The target is the ParE toxin of a type II toxin-antitoxin system, parDE, from an unclassified Butyrivibrio.

Target sequence: MNVFEVKATTQAEEQIREIAYHISVTLQAPDAAAAMLDDLDEAFETISKNPERQFLVEEEPWHSEGVRKIKVKNYLVYFWIDIEHAAVQVTGVCYAKRDQKKFLSKMDLH

Starting antibody Fv, numbered sequentially along each chain: VH: EVQLVQSGAEVKKPGESLRISCKGSGYIRLSETITWVRQMPGKGLEWMGRILLLISAPNYSPSFQGHVTISADKSISTAYLQWSSLKASDTAMYYCARQNARLGFGLDYWGQGTLVTVSS VL: DIQMTQSPSSLSASVGDRVTITCRASQSVDDWLNWYQQKPGKAPKLLIYAADRLQSGVPSRFSGSGSGTDFTLTISSLQPEDFATYYCQQTFQDNPRTFGQGTKVEIK

Predicted starting complex, target first:
């Protein structure tokens, strides 16, 4: 069983915190924020074990760079597989209905 | 294995400040939420409030709002409960516990408790 | 606030007895009802969540039932280690998540 360490860029970590803060504090829905974070926790476990089963992003240059995505209800998680370090680098987390091409264009890979 | 380790027993005088801690060990989830529960001597359990560690966002029971502060330092997996000015009526056992959304928001792991005694 | 009232406040029972504890909410909490066991000098332990779901590691002699306002915790055959205080808790409201006042189960 190959288990990859799941890491997140500083940008992705901040995106997760911003989403959680918005749901919990701005929308005053702390249970919904906790449920969303729990869904992310499960998705991270999934990509830790089977990262290669997730679809590559279709848009270039991200497709060629090996960027993959996993849908988590209303959110997309972007990542790539660092084979050398047995790690998965999560690079972005965003609301799925957001303009994805614009999001990808500003996404840090490291 | 999840463990919650609380700071040791405290003996204080009215008017003193106090901060007690609850440190988690093992894997820390993004969803990690720590609940504080008071149990006065010989009495039942009282839900005080909780905090979502990722964003340090507390929620308080109306009965405790303004009387305590719940805070966290995610970098060391620690939640805090603090008083700016203790009263004799704050004498109680204080537990921290992990809330689990998938278990009906049940408290599935508990700290060992911190006994706080406030007397003149 | 949703008030949770347990019955009885205490009971005496013998090993092997079937024990039934009830919990009544002041308004519907659907199935958002948990049960905890607390032994003297120890932290509480989650037994039942979502009214009728048994927590991992809890013996099968414990069971929960009910929905809405009326809930029951049953111990089918009381064991020596089951002498404790039992609490229900509603989690229907986000704030506060009220506990019942407790039911003490004592040896007869």
């Amino acid at each position: 069983m190959n288990v990859f360490e799941v890491k997140a860029t500083t940008q992705a970590e901040e995106q997760i915190r911003e989403i959680a803060y918005h749901i919990s504090v701005t929308l005053q829905a702390p249970d919904a924020a906790a449920a969303m974070l729990d869904d992310l926790d499960e998705a991270f476990e999934t990509i830790s074990k089977n990262p290669e089963r997730q679809f590559l992003v279709e848009e270039e240059p991200w497709h060629s760079e090996g960027v993959r995505k996993i849908k988590v209800k209303n959110y997309l998680v972007y990542f790539w597989i660092d084979i050398e370090h047995a790690a998965v680098q999560v690079t972005g987390v965003c609301y799925a209905k957001r303009d994805q091409k614009k999001f990808l264009s500003k996404m840090d890979l490291h | 294995e999840v463990q919650l380790v609380q700071s040791g027993a405290e003996v204080k005088k009215p008017g003193e400040s106090l901060r007690i801690s609850c440190k988690g060990s093992g894997y820390i989830r993004l969803s990690e939420t720590i609940t504080w529960v008071r149990q006065m001597p010989g009495k039942g359990l009282e839900w005080m409030g909780r905090i979502l560690l990722l964003i340090s966002a507390p929620n308080y029971s109306p009965s405790f709002q303004g009387h305590v502060t719940i805070s966290a330092d995610k970098s060391i997996s620690t939640a805090y409960l603090q008083w700016s000015s203790l009263k004799a009526s704050d004498t109680a056992m204080y537990y921290c516990a992990r809330q689990n959304a998938r278990l009906g928001f049940g408290l599935d792991y508990w700290g060992q408790g911190t006994l706080v005694t406030v007397s003149s | 606030d949703i008030q949770m009232t347990q019955s009885p406040s205490s009971l005496s029972a013998s090993v092997g007895d079937r024990v039934t504890i009830t919990c009544r909410a002041s308004q519907s909490v659907d199935d958002w009802l948990n049960w905890y066991q607390q032994k003297p000098g120890k932290a509480p332990k989650l037994l039942i969540y979502a009214a009728d779901r048994l927590q991992s590691g809890v013996p099968s002699r414990f069971s929960g039932s009910g929905s809405g306002t009326d809930f029951t915790l049953t111990i089918s055959s009381l064991q020596p280690e089951d002498f404790a205080t039992y609490y229900c808790q509603q989690t229907f409201q986000d704030n506060p998540r009220t506990f019942g006042q407790g039911t003490k189960v004592e040896i007869k």

Every structure and outcome here is a prediction, and none rests on a measurement.

The first candidate carries heavy-chain L30F/S31T. In the starting design, Leu30 lies against target Leu37, Leu40, Asp41 and Phe44, while Ser31 touches target Leu37 and Asp38. Both hydrogen-bond to Asp41. The pair is predicted to be severely damaging, and the starting design remains the parent. No reliable binding pose emerges. The larger side chains may crowd the target helix, but neither can be blamed individually.

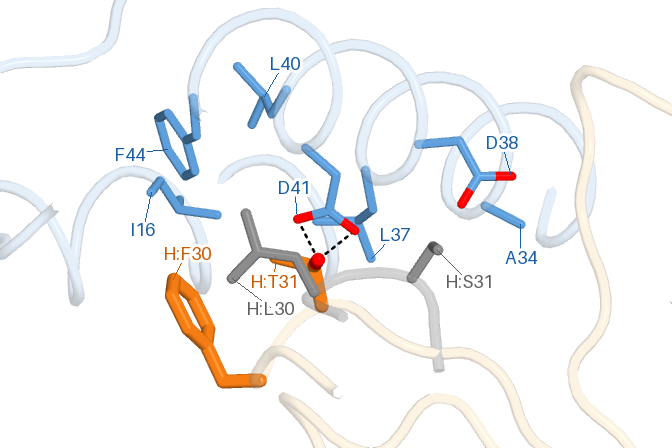
Heavy-chain L30F/S31T, with old side chains in gray, new ones in orange and target residues, including Leu37, Asp41 and Phe44, in blue. Here and below, any dashes link polar atoms that lie close in one sampled model; the text goes by what most predictions agree on, which may be fewer bonds.

Heavy-chain R29S replaces an arginine that forms salt bridges with target Asp38 and Asp41. This candidate is expected to be a weaker binder than the parent. Serine only grazes Asp41, the pose shifts, and heavy-chain Ser31 loses its Asp38 contact and its hydrogen bonds to Asp41. The salt bridges probably help hold the loop in place.

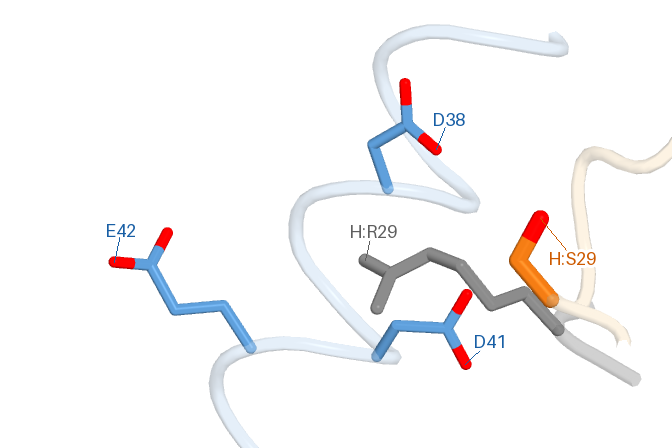
Heavy-chain R29S with target Asp38, Asp41 and Glu42.

Heavy-chain N59L alters a CDR-H2 residue that just brushes target Pro30. The mutation is predicted to be highly damaging. Leucine finds no lasting target contact, and heavy-chain Arg50 no longer rests against Pro30. Asn59 may help position that arginine, though the contacts hardly explain so large an effect.

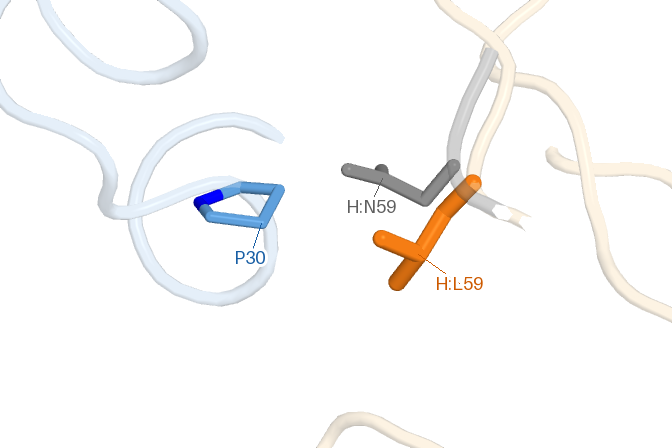
Heavy-chain N59L with target Pro30.

Heavy-chain L30A shortens the leucine that meets target Leu37, Leu40, Asp41 and Phe44. A much weaker binder is expected, and its placement on the target is uncertain. A methyl group is probably too small to cover this largely hydrophobic patch.

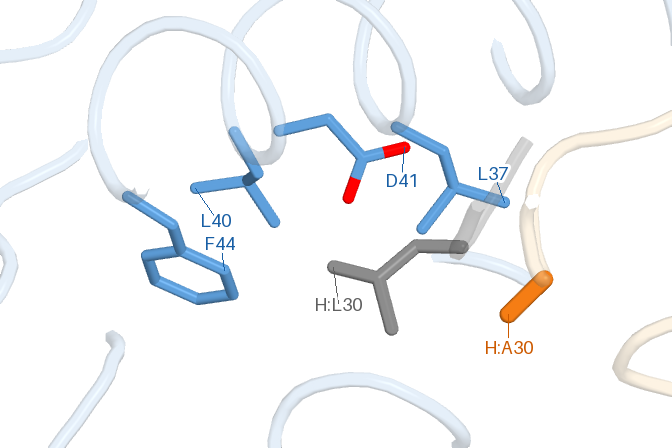
Heavy-chain L30A with target Leu37, Leu40, Asp41 and Phe44.

The next candidate combines heavy-chain I55N with light-chain D94N. Ile55 sits against target Arg17, Ala20 and Tyr21, while Asp94 touches target Asp31 despite their shared negative charge. Together the mutations are predicted to be very damaging, and they leave no dependable pose. Lost nonpolar packing may outweigh any relief of repulsion, but the effects cannot be separated.

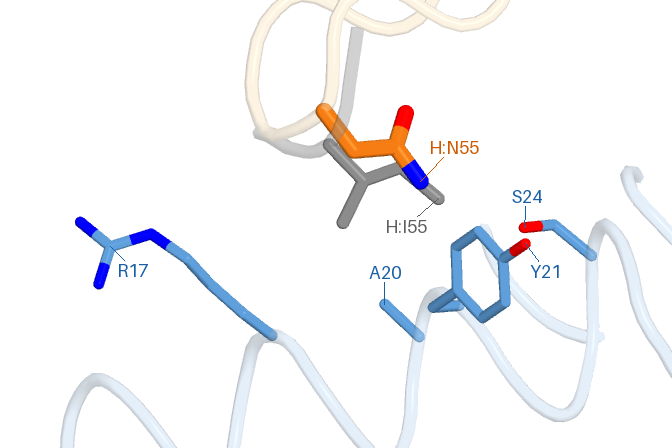
Heavy-chain I55N with target Arg17, Ala20, Tyr21 and Ser24.

Heavy-chain F105L and light-chain D94S together change residues that both contact target Asp31. The candidate is expected to be a far weaker binder, so the parent is unchanged. Its pose is too uncertain for contacts to be read. The smaller side chains may loosen the fit around Asp31, and removing the like charge is not enough to compensate.

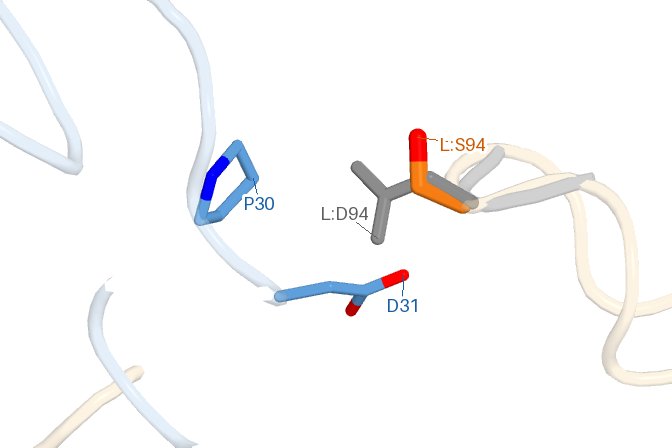
Light-chain D94S, laid onto the parent's pose, with target Pro30 and Asp31.

In heavy-chain L52I/F105Y, the original leucine contacts target Leu37 and the phenylalanine contacts target Asp31. This combination is predicted to be advantageous and becomes the parent. Ile52 lightly touches target Ser24, Pro30, Ala33, Ala34 and Leu37, and Tyr105 keeps a ring against Asp31. The gain could come from isoleucine's different branching, from tyrosine's added polarity beside a charged residue, or from both.

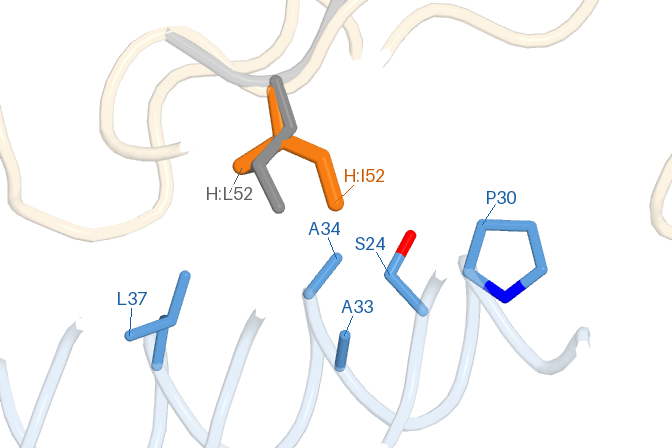
Heavy-chain L52I with target Ser24, Pro30, Ala33, Ala34 and Leu37.

Heavy-chain L30R puts arginine where leucine contacts target Leu37, Leu40, Asp41 and Phe44. Relative to the new parent, it is predicted to be severely damaging. No trustworthy pose is found. Even with Asp41 nearby, burying a charge among hydrophobic side chains is likely to be costly.

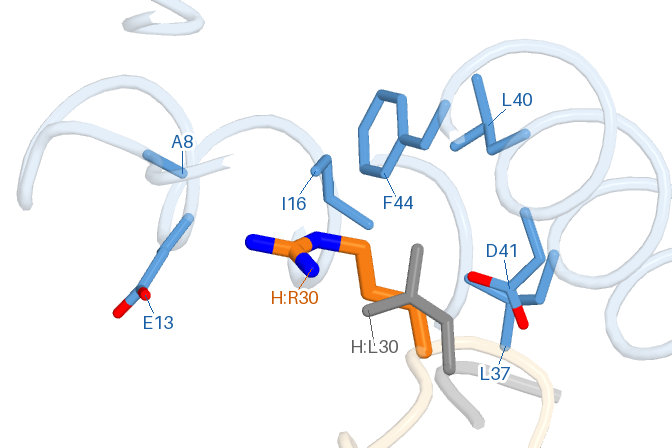
Heavy-chain L30R with target residues including Glu13, Leu37, Asp41 and Phe44.

With heavy-chain R29N, a neutral amide replaces the arginine paired with target Asp38 and Asp41. The expected result is a weaker binder. Asparagine still lies against Asp41 but cannot form salt bridges. Taken with R29S, this suggests that the position needs positive charge and reach, beyond simple polarity.

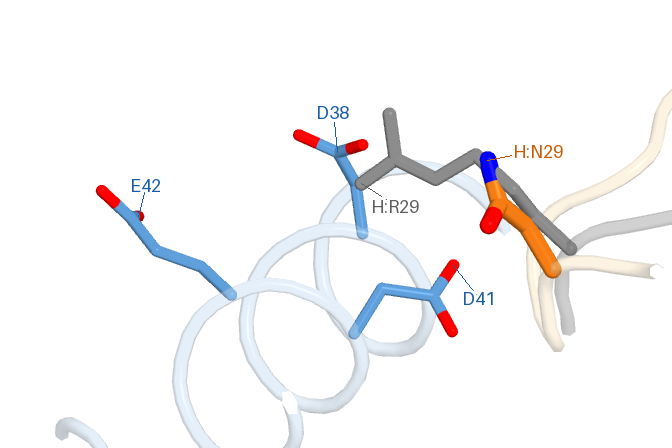
Heavy-chain R29N with target Asp38, Asp41 and Glu42.

Heavy-chain I52V trims the isoleucine that skims target Ser24, Pro30, Ala33, Ala34 and Leu37. The mutation is predicted to be damaging, and Ile52 stays. Valine retains only a faint contact with Leu37. It branches as isoleucine does, so the missing carbon probably leaves it short of the target surface.

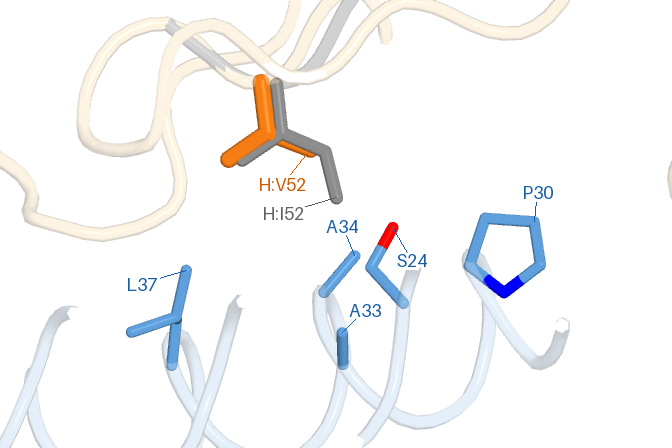
Heavy-chain I52V with target Ser24, Pro30, Ala33, Ala34 and Leu37.

Heavy-chain L30F now appears alone, replacing the leucine beside target Leu37, Leu40, Asp41 and Phe44. This candidate is expected to be a weaker binder. Phenylalanine keeps the Phe44 contact and the backbone hydrogen bond to Asp41, and reaches target Ile16, but gives up packing against Leu37, Leu40 and Asp41. Shape therefore seems to matter alongside hydrophobicity. The penalty is milder than for L30F/S31T, hinting that threonine adds a cost, although the parents differ.

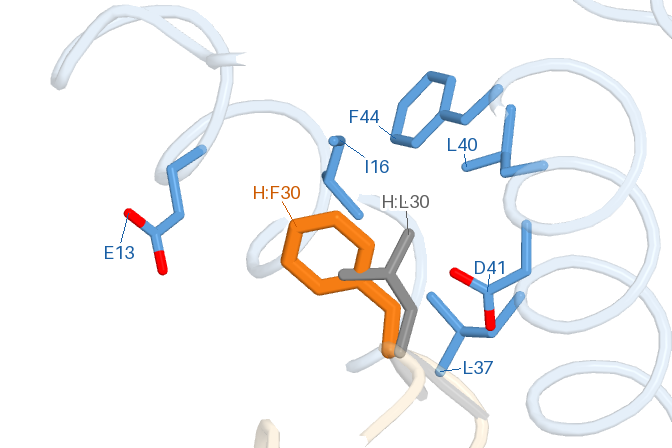
Heavy-chain L30F with target residues including Ile16, Leu37, Leu40 and Phe44.

Light-chain F92Y adds a hydroxyl to a CDR-L3 ring that has no persistent contact with the target. It is predicted to be advantageous and is carried forward. Tyr92 makes no lasting target contact either, but heavy-chain Tyr105 gains a hydrogen bond to the backbone of target Asp31. The benefit may be indirect, arising from how CDR-L3 and CDR-H3 settle together.

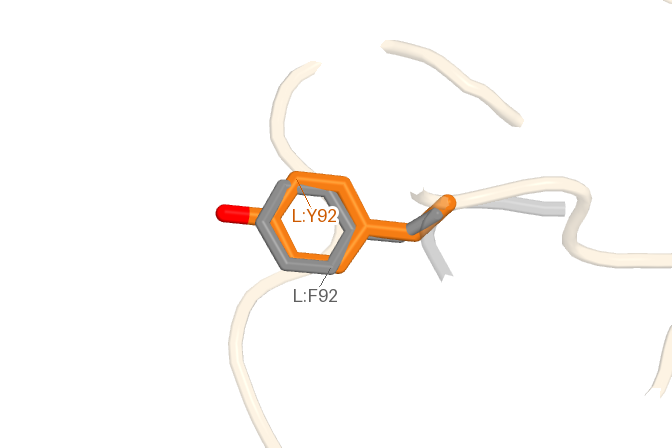
Light-chain F92Y, with no target residue close enough to be drawn.

Light-chain R97K exchanges the arginine that forms a salt bridge with target Asp31. A stronger binder is expected, and this candidate becomes the parent. Lysine preserves the salt bridge. Its smaller charged group may fit more easily among the residues surrounding Asp31, though the contacts themselves do not explain the gain.

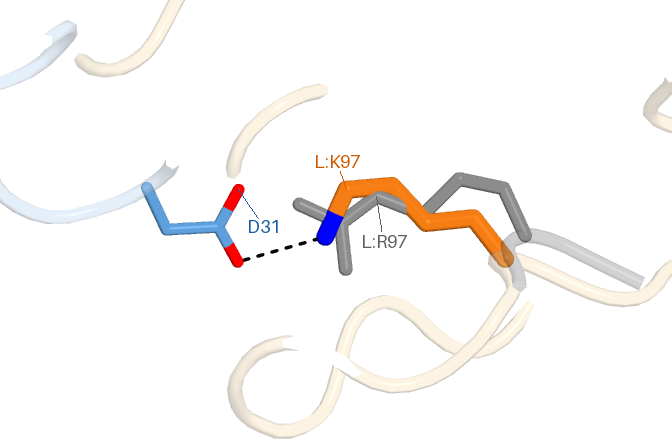
Light-chain R97K with target Asp31.

Heavy-chain S31R/A101P changes both CDR-H1 and CDR-H3. Ser31 touches target Leu37 and Asp38 and hydrogen-bonds to Asp41, while Ala101 grazes target Ala34, Ala35 and Asp38. The pair is predicted to be damaging and is not kept. Arg31 forms a salt bridge with Asp41 and contacts target Leu37 and Phe44, and Pro101 sits more closely against Ala34, Ala35 and Asp38. Heavy-chain Leu54 also reaches target Ile16, and heavy-chain Arg102 hydrogen-bonds to the Asp38 backbone. However, the serine's hydrogen bonds disappear, and heavy-chain Leu30 loses Leu37. Those losses, or loop strain from proline, may outweigh the added contacts.

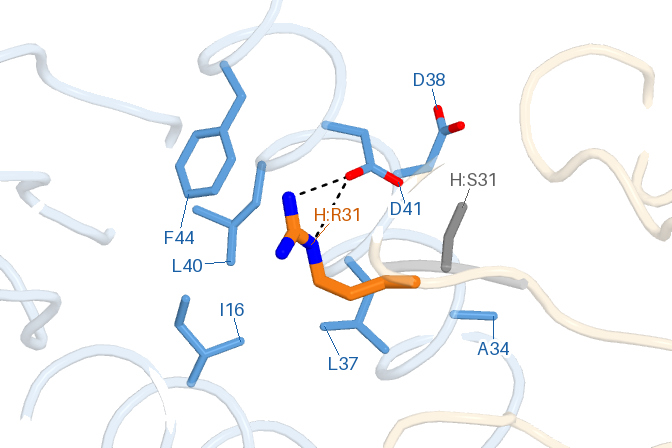
Heavy-chain S31R with target residues including Leu37, Asp38, Asp41 and Phe44.

Heavy-chain R50E reverses the charge of a residue that rests against target Pro30 and forms a salt bridge with target Asp31. This candidate is expected to be a weaker binder than the parent. Glutamate loses both interactions and places a negative charge near Asp31, probably turning attraction into repulsion.

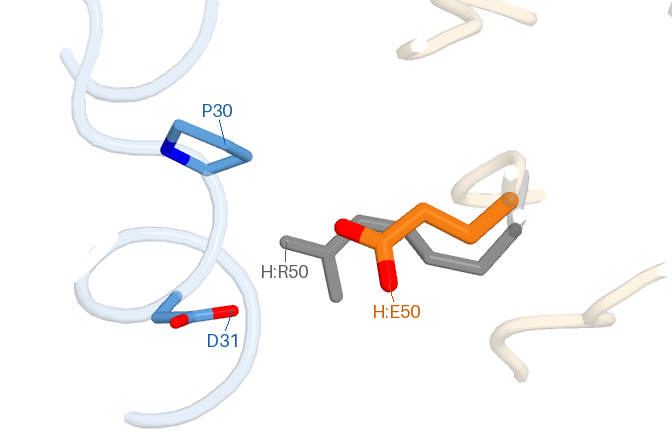
Heavy-chain R50E with target Pro30 and Asp31.

The best design carries heavy-chain L52I/F105Y and light-chain F92Y/R97K. It is expected to be a much stronger binder than the starting design, and its interface is modelled with confidence.

Final sequence: VH: EVQLVQSGAEVKKPGESLRISCKGSGYIRLSETITWVRQMPGKGLEWMGRIILLISAPNYSPSFQGHVTISADKSISTAYLQWSSLKASDTAMYYCARQNARLGYGLDYWGQGTLVTVSS VL: DIQMTQSPSSLSASVGDRVTITCRASQSVDDWLNWYQQKPGKAPKLLIYAADRLQSGVPSRFSGSGSGTDFTLTISSLQPEDFATYYCQQTYQDNPKTFGQGTKVEIK

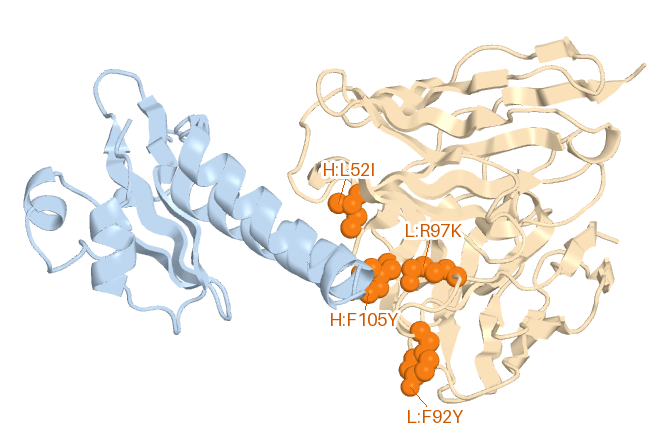
The final complex, with the target in pale blue, the binder in pale orange and side chains that differ from the start as orange spheres.

The predictions favor positive charge facing the target's acidic residues. Heavy-chain Arg29 pairs with target Asp38 and Asp41, and heavy-chain Arg102, never varied here, with target Asp38, Asp39 and Glu42. Target Asp31 is best served by heavy-chain Arg50 and light-chain Lys97, along with the ring and hydrogen bond of heavy-chain Tyr105, which light-chain Tyr92 may support. Light-chain Asp94, despite its charge, ends up contacting target Ala29 and Pro30 and hydrogen-bonding to the Asp31 backbone.

They also favor well-fitted aliphatic side chains, most clearly heavy-chain Leu30 against target Leu37, Leu40 and Phe44. In the final heavy chain, Ile52 meets target Pro30, Leu54 meets target Leu37, and Ile55 meets target Arg17, Ala20 and Tyr21. Small polar residues complete the fit, with heavy-chain Ser31 at target Asp41 and heavy-chain Asn59 at target Pro30.

In the heavy chain, the predictions argue against a tiny, aromatic or charged residue at 30, loss of positive charge at 29 or its reversal at 50, valine at 52 and leucine at 59. Enlarging heavy-chain Ser31, making heavy-chain Ile55 polar, placing proline at heavy-chain 101, removing the ring at heavy-chain 105 and neutralizing light-chain Asp94 also look unfavorable, though that evidence comes only from paired mutations.